User: A helix-borne methionine, with glutamates and leucines nearby, stands out in this site on Superinfection exclusion protein. How does a nanobody engage it?

The target sequence is MSSRIFDLKFRVWHVPQVPGKMFTVEVPTYAEAERLKSSLADYDLFQYENNIKPDYCNASGIQIYQHDLCDAELIEMGLEDRWVDIEDDQDLQDYLDHIRSTGWEIKS

The starting nanobody is EVQLVESGGGLVQTGDSLRLSCAASGSTSFPMTTAWFRQAPGKQRELVARVKSAIDPYYADFAKVRFTISRDTAKQTVYLQMSSLRPEDTAVYYCAVLRFSKIYWGQGTQVTVSS

Here is the predicted structure of the unmutated complex.
């Protein structure tokens, strides 16, 4: 059994106007991801309320890079990368508990 | 652990519609990455549709026009709406979820489309 390093990293994805292109930014912590996500949504609303943009219909989420996702699962699910959505802080803590239980060493 | 229960399969005629349901249990939230697969007799299991995010589902070529994947987060349920069914759609349909780098599978529901 080999031990592997789980390097914590997060990504915010944001679509300012659905349908549309996705904007992504990597950040090192979940707290920064939450703050960035909120700020992007607030900025969309500011733009709409001040007649900078004509409509307000956004979508966003926070992803973690799942180092432990094997090539087999990636291919079977048709995924292009290992960035997988996390619903909230509890979902994150559950995932980190899972990672610790499977012999990964978490490094942030 | 996540446990998945498919329902909605059955015997239908060519041209009919069916809606398959997949209910998750044992989880505090329904995972964002969910998929439907199918396996016809003597064939390999193949991806039918996958939703990774709320806004950009993936469909296999045979499914793009006729099938729609959707999620009801309030009910922790994923659906596969199948329209204009054909005999070649006959298969066992499986629900799958990717949660924390592990794929969980349902037991499958049989869909049979008669001529």
């Amino acid at each position: 059994m080999s031990s592997r390093i789980f390097d914590l990293k997060f990504r915010v994805w944001h679509v300012p106007q659905v349908p549309g292109k996705m904007f992504t930014v990597e950040v090192p912590t979940y707290a920064e991801a939450e703050r960035l996500k909120s700020s992007l949504a607030d900025y969309d609303l500011f733009q709409y309320e001040n007649n900078i943009k004509p409509d307000y219909c956004n979508a966003s989420g926070i992803q973690i890079y799942q180092h432990d996702l094997c090539d087999a699962e990636l291919i079977e699910m048709g995924l292009e990368d290992r960035w997988v959505d996390i619903e909230d802080d509890q979902d994150l803590q559950d995932y980190l508990d899972h990672i610790r239980s499977t012999g990964w060493e978490i490094k942030s | 652990e996540v446990q998945l229960v498919e329902s909605g399969g059955g015997l239908v005629q060519t041209g009919d519609s069916l809606r398959l349901s997949c209910a998750a249990s044992g989880s505090t939230s329904f995972p964002m990455t969910t998929a439907w697969f199918r396996q016809a007799p003597g064939k390999q299991r193949e991806l039918v549709a996958r939703v990774k995010s709320a806004i950009d589902p993936y469909y296999a070529d045979f499914a793009k026009v006729r099938f729609t994947i959707s999620r009801d987060t309030a009910k922790q349920t994923v659906y596969l709406q199948m329209s204009s069914l054909r005999p070649e759609d006959t298969a066992v349909y499986y629900c799958a979820v990717l949660r924390f780098s592990k794929i969980y599978w349902g037991q499958g529901t049989q869909v049979t489309v008669s001529s």

Reply: That is target M77, with each chain numbered sequentially rather than by an antibody scheme. Binder A35, F37, R50 and I103 surround it. In the binder's loops, K52 of CDR2 reaches target L79 and D81, while F100 of CDR3 lies against target D94, Y95 and H98. Every structure and outcome here comes from a computed model of the interface, with no experiment to confirm it.

User: What does S29->F/K52->R/F100->L do to the nanobody?

Reply: Predicted affinity falls. R52 keeps the salt bridge to target D81 but loses L79 and the hydrogen bond to the W83 backbone. The smaller L100 gives up target D94, and F29 finds no lasting partner. Reduced packing is a plausible cause, and the start remains the running best.

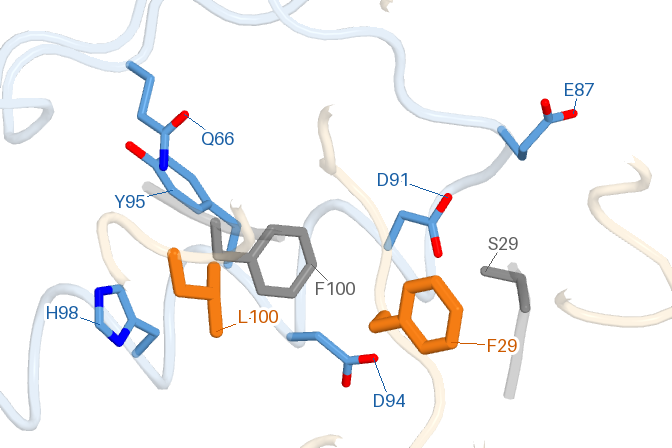
F100->L and S29->F are shown near target D91, D94, Y95 and H98, with old side chains gray, new ones orange and target residues blue. The close-ups each come from a single predicted structure, whose polar contacts are dashed; some don't hold up in repeat predictions, and the text doesn't count them.

User: What about T33->F/A35->I/F100->V?

Reply: This variant is predicted to bind worse. F33 gains target L79 and I35 keeps M77, but the nanobody shifts. V100 leaves target D94 and H98 for I64 and I86, perhaps because valine cannot span the helix as phenylalanine does.

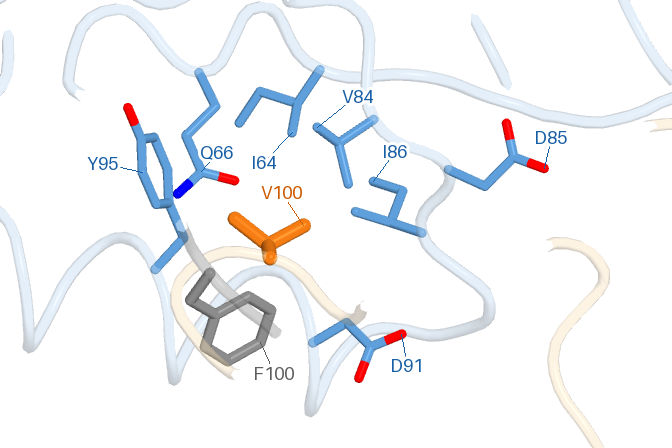
F100->V is shown with target I64, I86 and Y95.

User: And L98->F/S101->R/I103->F?

Reply: It is expected to hurt. R101 gains a salt bridge to target E73 but loses hydrogen bonds to Q66 and L69. Binder R45 and W105 both let go of target E76, suggesting that the bulkier side chains hold the framework away.

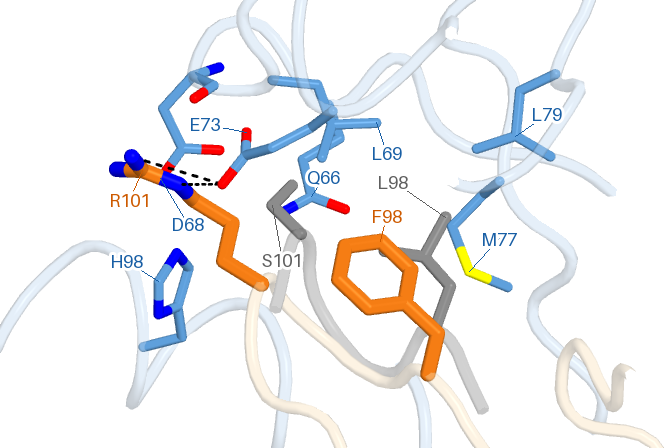
S101->R and L98->F appear beside target D68, L69, E73 and M77.

User: How does A35->T/L98->G/F100->M fare?

Reply: Predicted affinity falls sharply. The original residues touch target M77, L69 and Y95 respectively, so lost hydrophobic packing may be responsible, but the variant cannot be placed reliably.

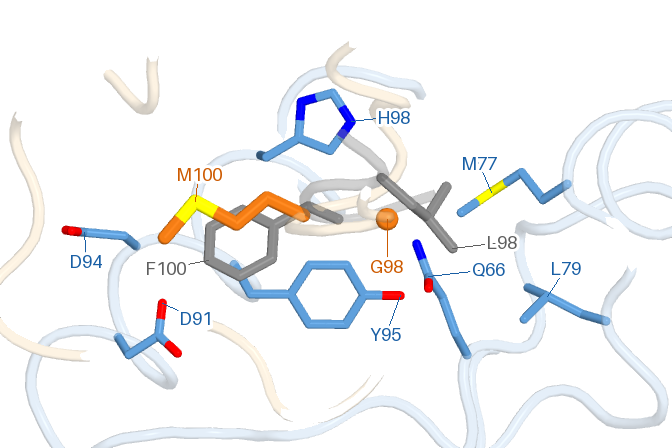
F100->M and L98->G are drawn with target M77, Y95 and H98.

User: What happens with F30->L/K52->N/I55->T?

Reply: It is predicted to be neutral, so the start is retained. N52 loses the bonds to target D81 and W83, and T55 leaves V15. A new hydrogen bond from binder S53 to target D85 may compensate.

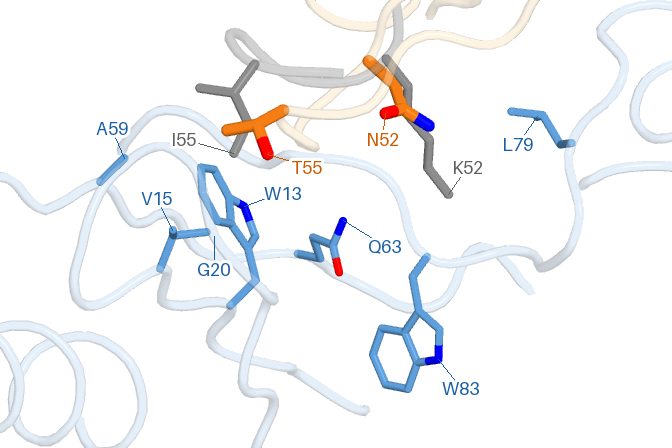
K52->N and I55->T appear with target V15, L79 and W83.

User: And F30->N/K52->Y?

Reply: This pair is inferior by the score. N30 meets target E87 and D91, but Y52 surrenders the lysine's hold on target L79, D81 and W83 for only glancing contacts, which probably outweighs that gain.

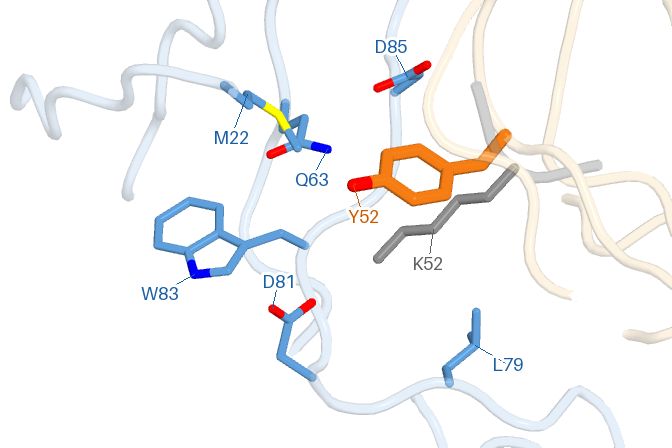
K52->Y is shown among target M22, L79, D81 and W83.

User: What does I55->R/L98->F/S101->N do?

Reply: It is predicted to be strongly deleterious. The replaced residues contact target V15, Q66, D68 and L69, but the new arrangement is too uncertain to explain the drop.

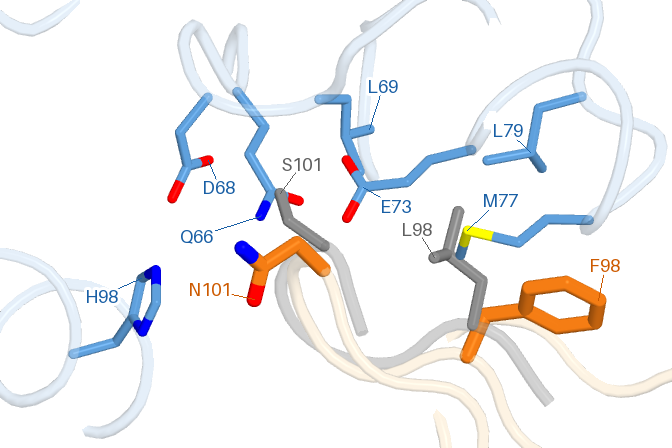
S101->N and L98->F are drawn near target Q66, D68 and L69.

User: How about M32->S/K52->H?

Reply: Predicted affinity rises, and this becomes the running best. H52 loses the salt bridge to target D81, keeps L79 and the W83 backbone bond, and adds V84. A compact ring that can hydrogen-bond may suit this hydrophobic patch. S32, which keeps target D85 but releases E87, could also contribute.

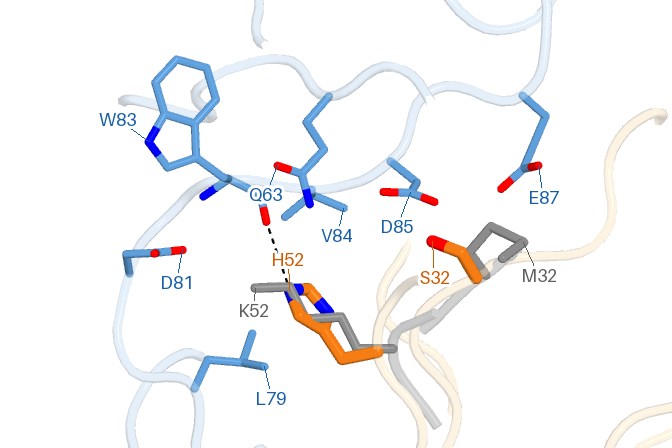
K52->H and M32->S appear with target L79, W83, V84 and D85.

User: From there, what of H52->M/R99->H/I103->A?

Reply: It is predicted to bind far worse. M52 only grazes target L79 and W83, H99 loses the salt bridge to target D91, and the short A103 no longer reaches target E76. Any of these losses could matter.

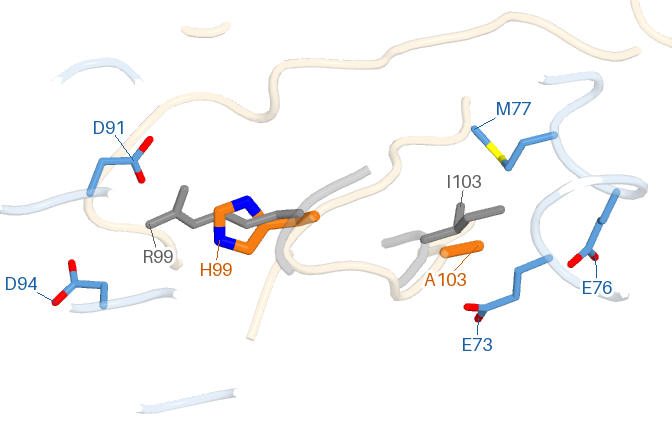
I103->A and R99->H are shown with target E73, E76, M77 and D91.

User: And F30->R/F100->E/S101->T?

Reply: This is expected to hurt badly, and no trustworthy pose emerges. Glutamate puts a negative charge where the ring lies beside target D94, so repulsion is one possibility. Threonine might also disturb the serine's bonds to target Q66 and D68.

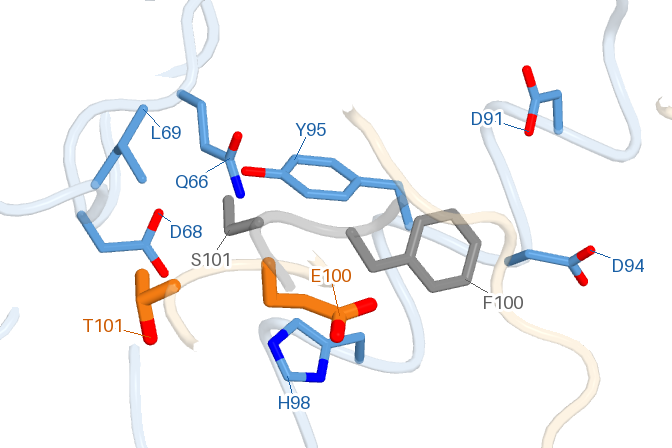
S101->T and F100->E appear near target Q66, D68, D94 and Y95.

User: What about S29->L/R50->F?

Reply: Predicted affinity falls steeply, and the binder's placement is uncertain. R50 donates hydrogen bonds to the backbone of target M77 and G78, which phenylalanine cannot do. That seems the likelier cause, since S29 hardly meets the target.

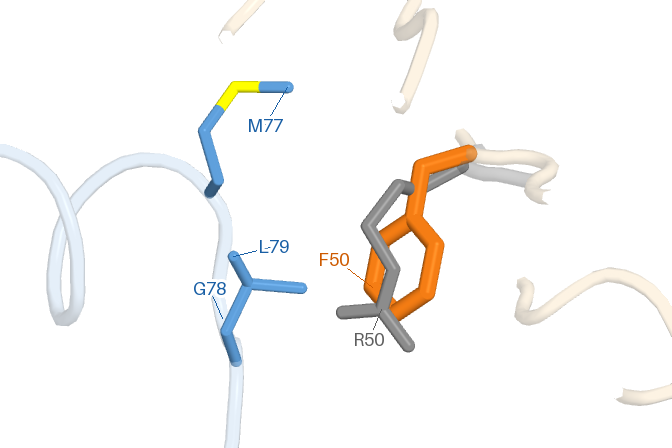
R50->F is overlaid on the earlier pose beside target M77, G78 and L79.

User: How does R50->W/A54->M/R99->K compare?

Reply: It is far inferior to the running best by the score, again without a dependable pose. Tryptophan probably cannot reproduce the arginine's backbone bonds, though the substitutions facing target W13 and D91 prevent a firm attribution.

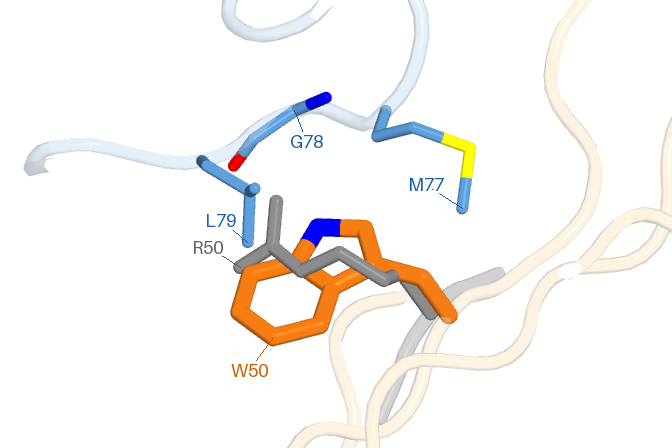
R50->W is drawn with target M77, G78 and L79.

User: And P31->I/R99->K/S101->N?

Reply: It is predicted to be beneficial and becomes the running best. I31 and K99 have no stable partner, so the salt bridge to target D91 disappears, and N101 holds only target D68. However, binder F30 now settles against target V84, D91 and Y95. Removing the neighbouring proline may free CDR1 to put it there, although no variant isolates that change. K99 and N101 each appear in an earlier rejected variant, so a group's result need not describe its members.

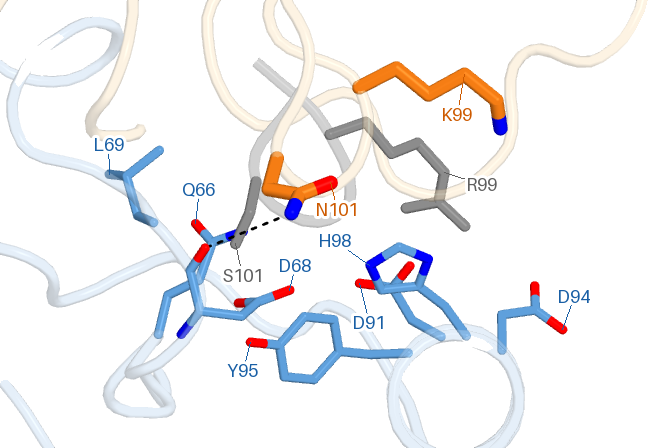
S101->N and R99->K appear with target Q66, D68 and D91.

User: On that background, what does S32->A/N101->Y do?

Reply: Predicted affinity falls a long way. A32 loses target V84, and Y101 trades the D68 backbone bond for contact with target H98. Binder F100 also loses target D94, hinting that the added ring crowds the loop.

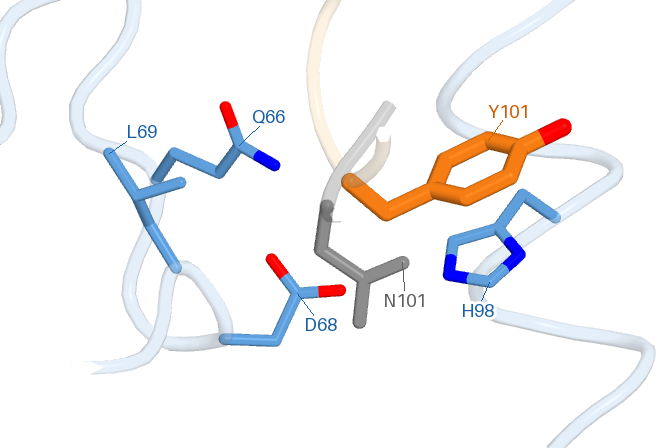
N101->Y is shown beside target D68 and H98.

User: What about A35->L/A54->V?

Reply: The pair is predicted to be highly deleterious. L35 meets target G78, while V54 exchanges a backbone bond to target D85 for packing on W13, V18 and A59. The nanobody moves and its F30 loses its contacts, so the extra bulk may not fit the previous pose.

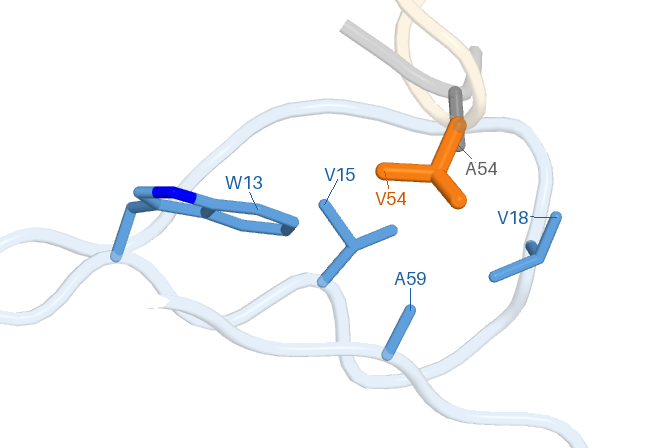
A54->V appears with target W13, V18 and A59, the old binder overlaid on the new pose.

User: And S53->N/V97->T/N101->P?

Reply: It is predicted to bind much worse. N53 and T97 offer little contact, and P101 leaves target D68 for Q66 and Y95. The pose changes, again dislodging binder F30, possibly because rigid proline reshapes CDR3.

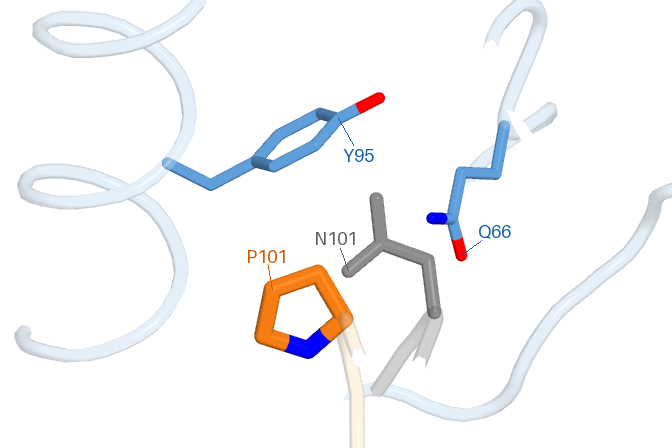
N101->P appears with target Q66 and Y95, the old binder overlaid on the new pose.

User: How does S29->R/F30->I/A96->M fare?

Reply: It is expected to hurt considerably. R29 forms salt bridges with target D88, D91 and D94, and M96 reaches target M77. Yet I30 loses target V84 and Y95, and binder F37 loses target E76 and M77. The new charge pairs apparently cannot replace that aromatic packing.

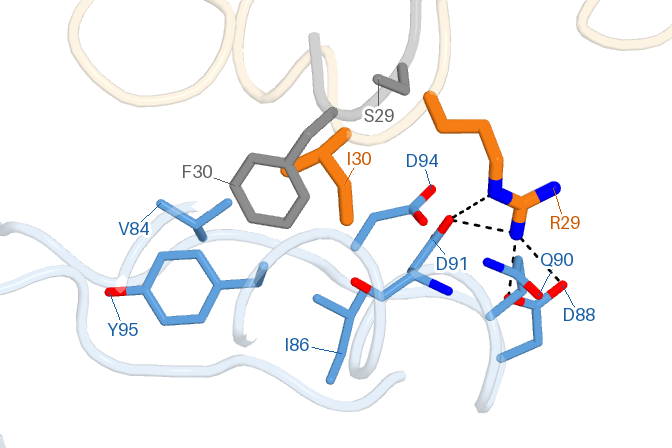
F30->I and S29->R are drawn with target V84, D88, D91, D94 and Y95.

User: What happens with S53->G/P57->I/Y58->K?

Reply: It is expected to help, and it becomes the running best. K58 forms a salt bridge with target E80, where tyrosine has no steady contact, and binder A35 and L98 close onto target M77. G53 only brushes the target and I57 has no lasting partner, so any effect of theirs is probably indirect.

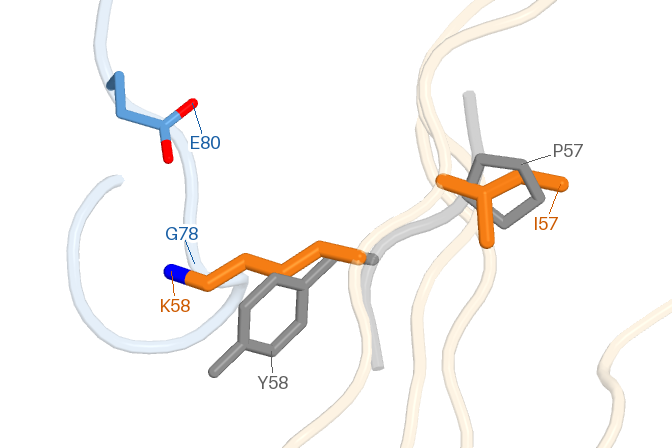
Y58->K and P57->I are shown near target G78 and E80.

User: And I31->A/N101->S/I103->T?

Reply: Predicted affinity falls markedly. S101 still bonds to target D68, and residue 31 of the binder still lacks a partner, but T103 merely skims target E73, E76 and M77. Binder F30 loses target Y95, and K58 its salt bridge. A smaller, more polar residue at 103 may loosen the interface.

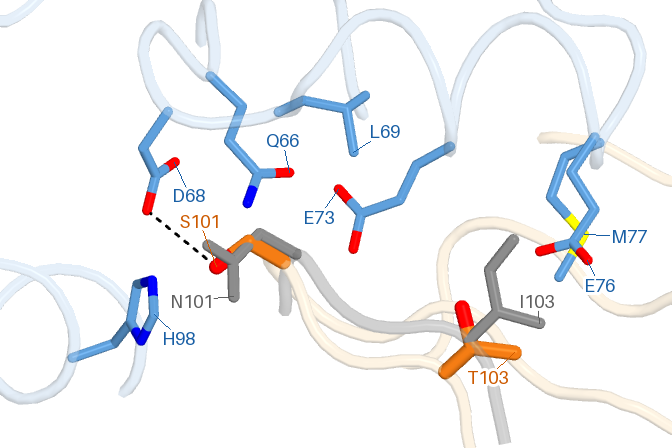
N101->S and I103->T appear with target D68, E73, E76 and M77.

User: Which design is best overall?

Reply: The one carrying P31->I/M32->S/K52->H/S53->G/P57->I/Y58->K/R99->K/S101->N. It is predicted to bind far better than the start, with a confidently modelled interface.

Its sequence is EVQLVESGGGLVQTGDSLRLSCAASGSTSFISTTAWFRQAPGKQRELVARVHGAIDIKYADFAKVRFTISRDTAKQTVYLQMSSLRPEDTAVYYCAVLKFNKIYWGQGTQVTVSS

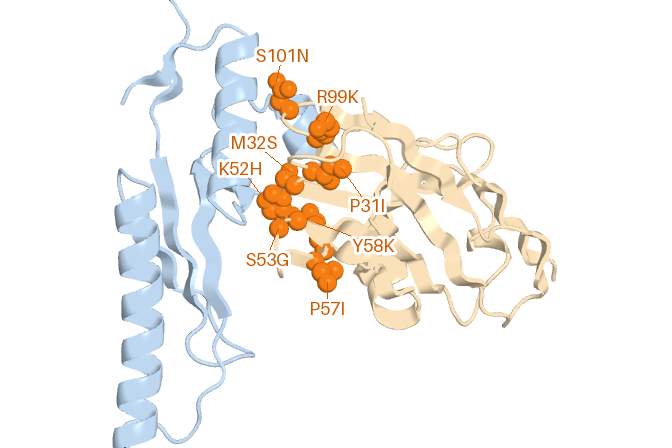
The whole complex shows the target in pale blue and the binder in pale orange, with side chains that differ from the start as orange spheres.

User: What does this target want from a binder?

Reply: The predictions favor a hydrophobic cradle for target M77, built from binder A35, F37, L98 and I103, and aromatic rings at binder 30 and 100 against target Y95. In CDR2, they favor R50 bonding to the target M77 and G78 backbone, H52 against target L79 and V84, and K58 opposite target E80. Binder 101 appears to suit a small polar side chain beside target D68.

They disfavor aromatics at binder 50, replacing F100, shrinking I103, enlarging A35 or A54, placing bulk or proline at 101, and adding salt bridges at the expense of packing. Because every variant combines substitutions, each of these preferences remains an inference.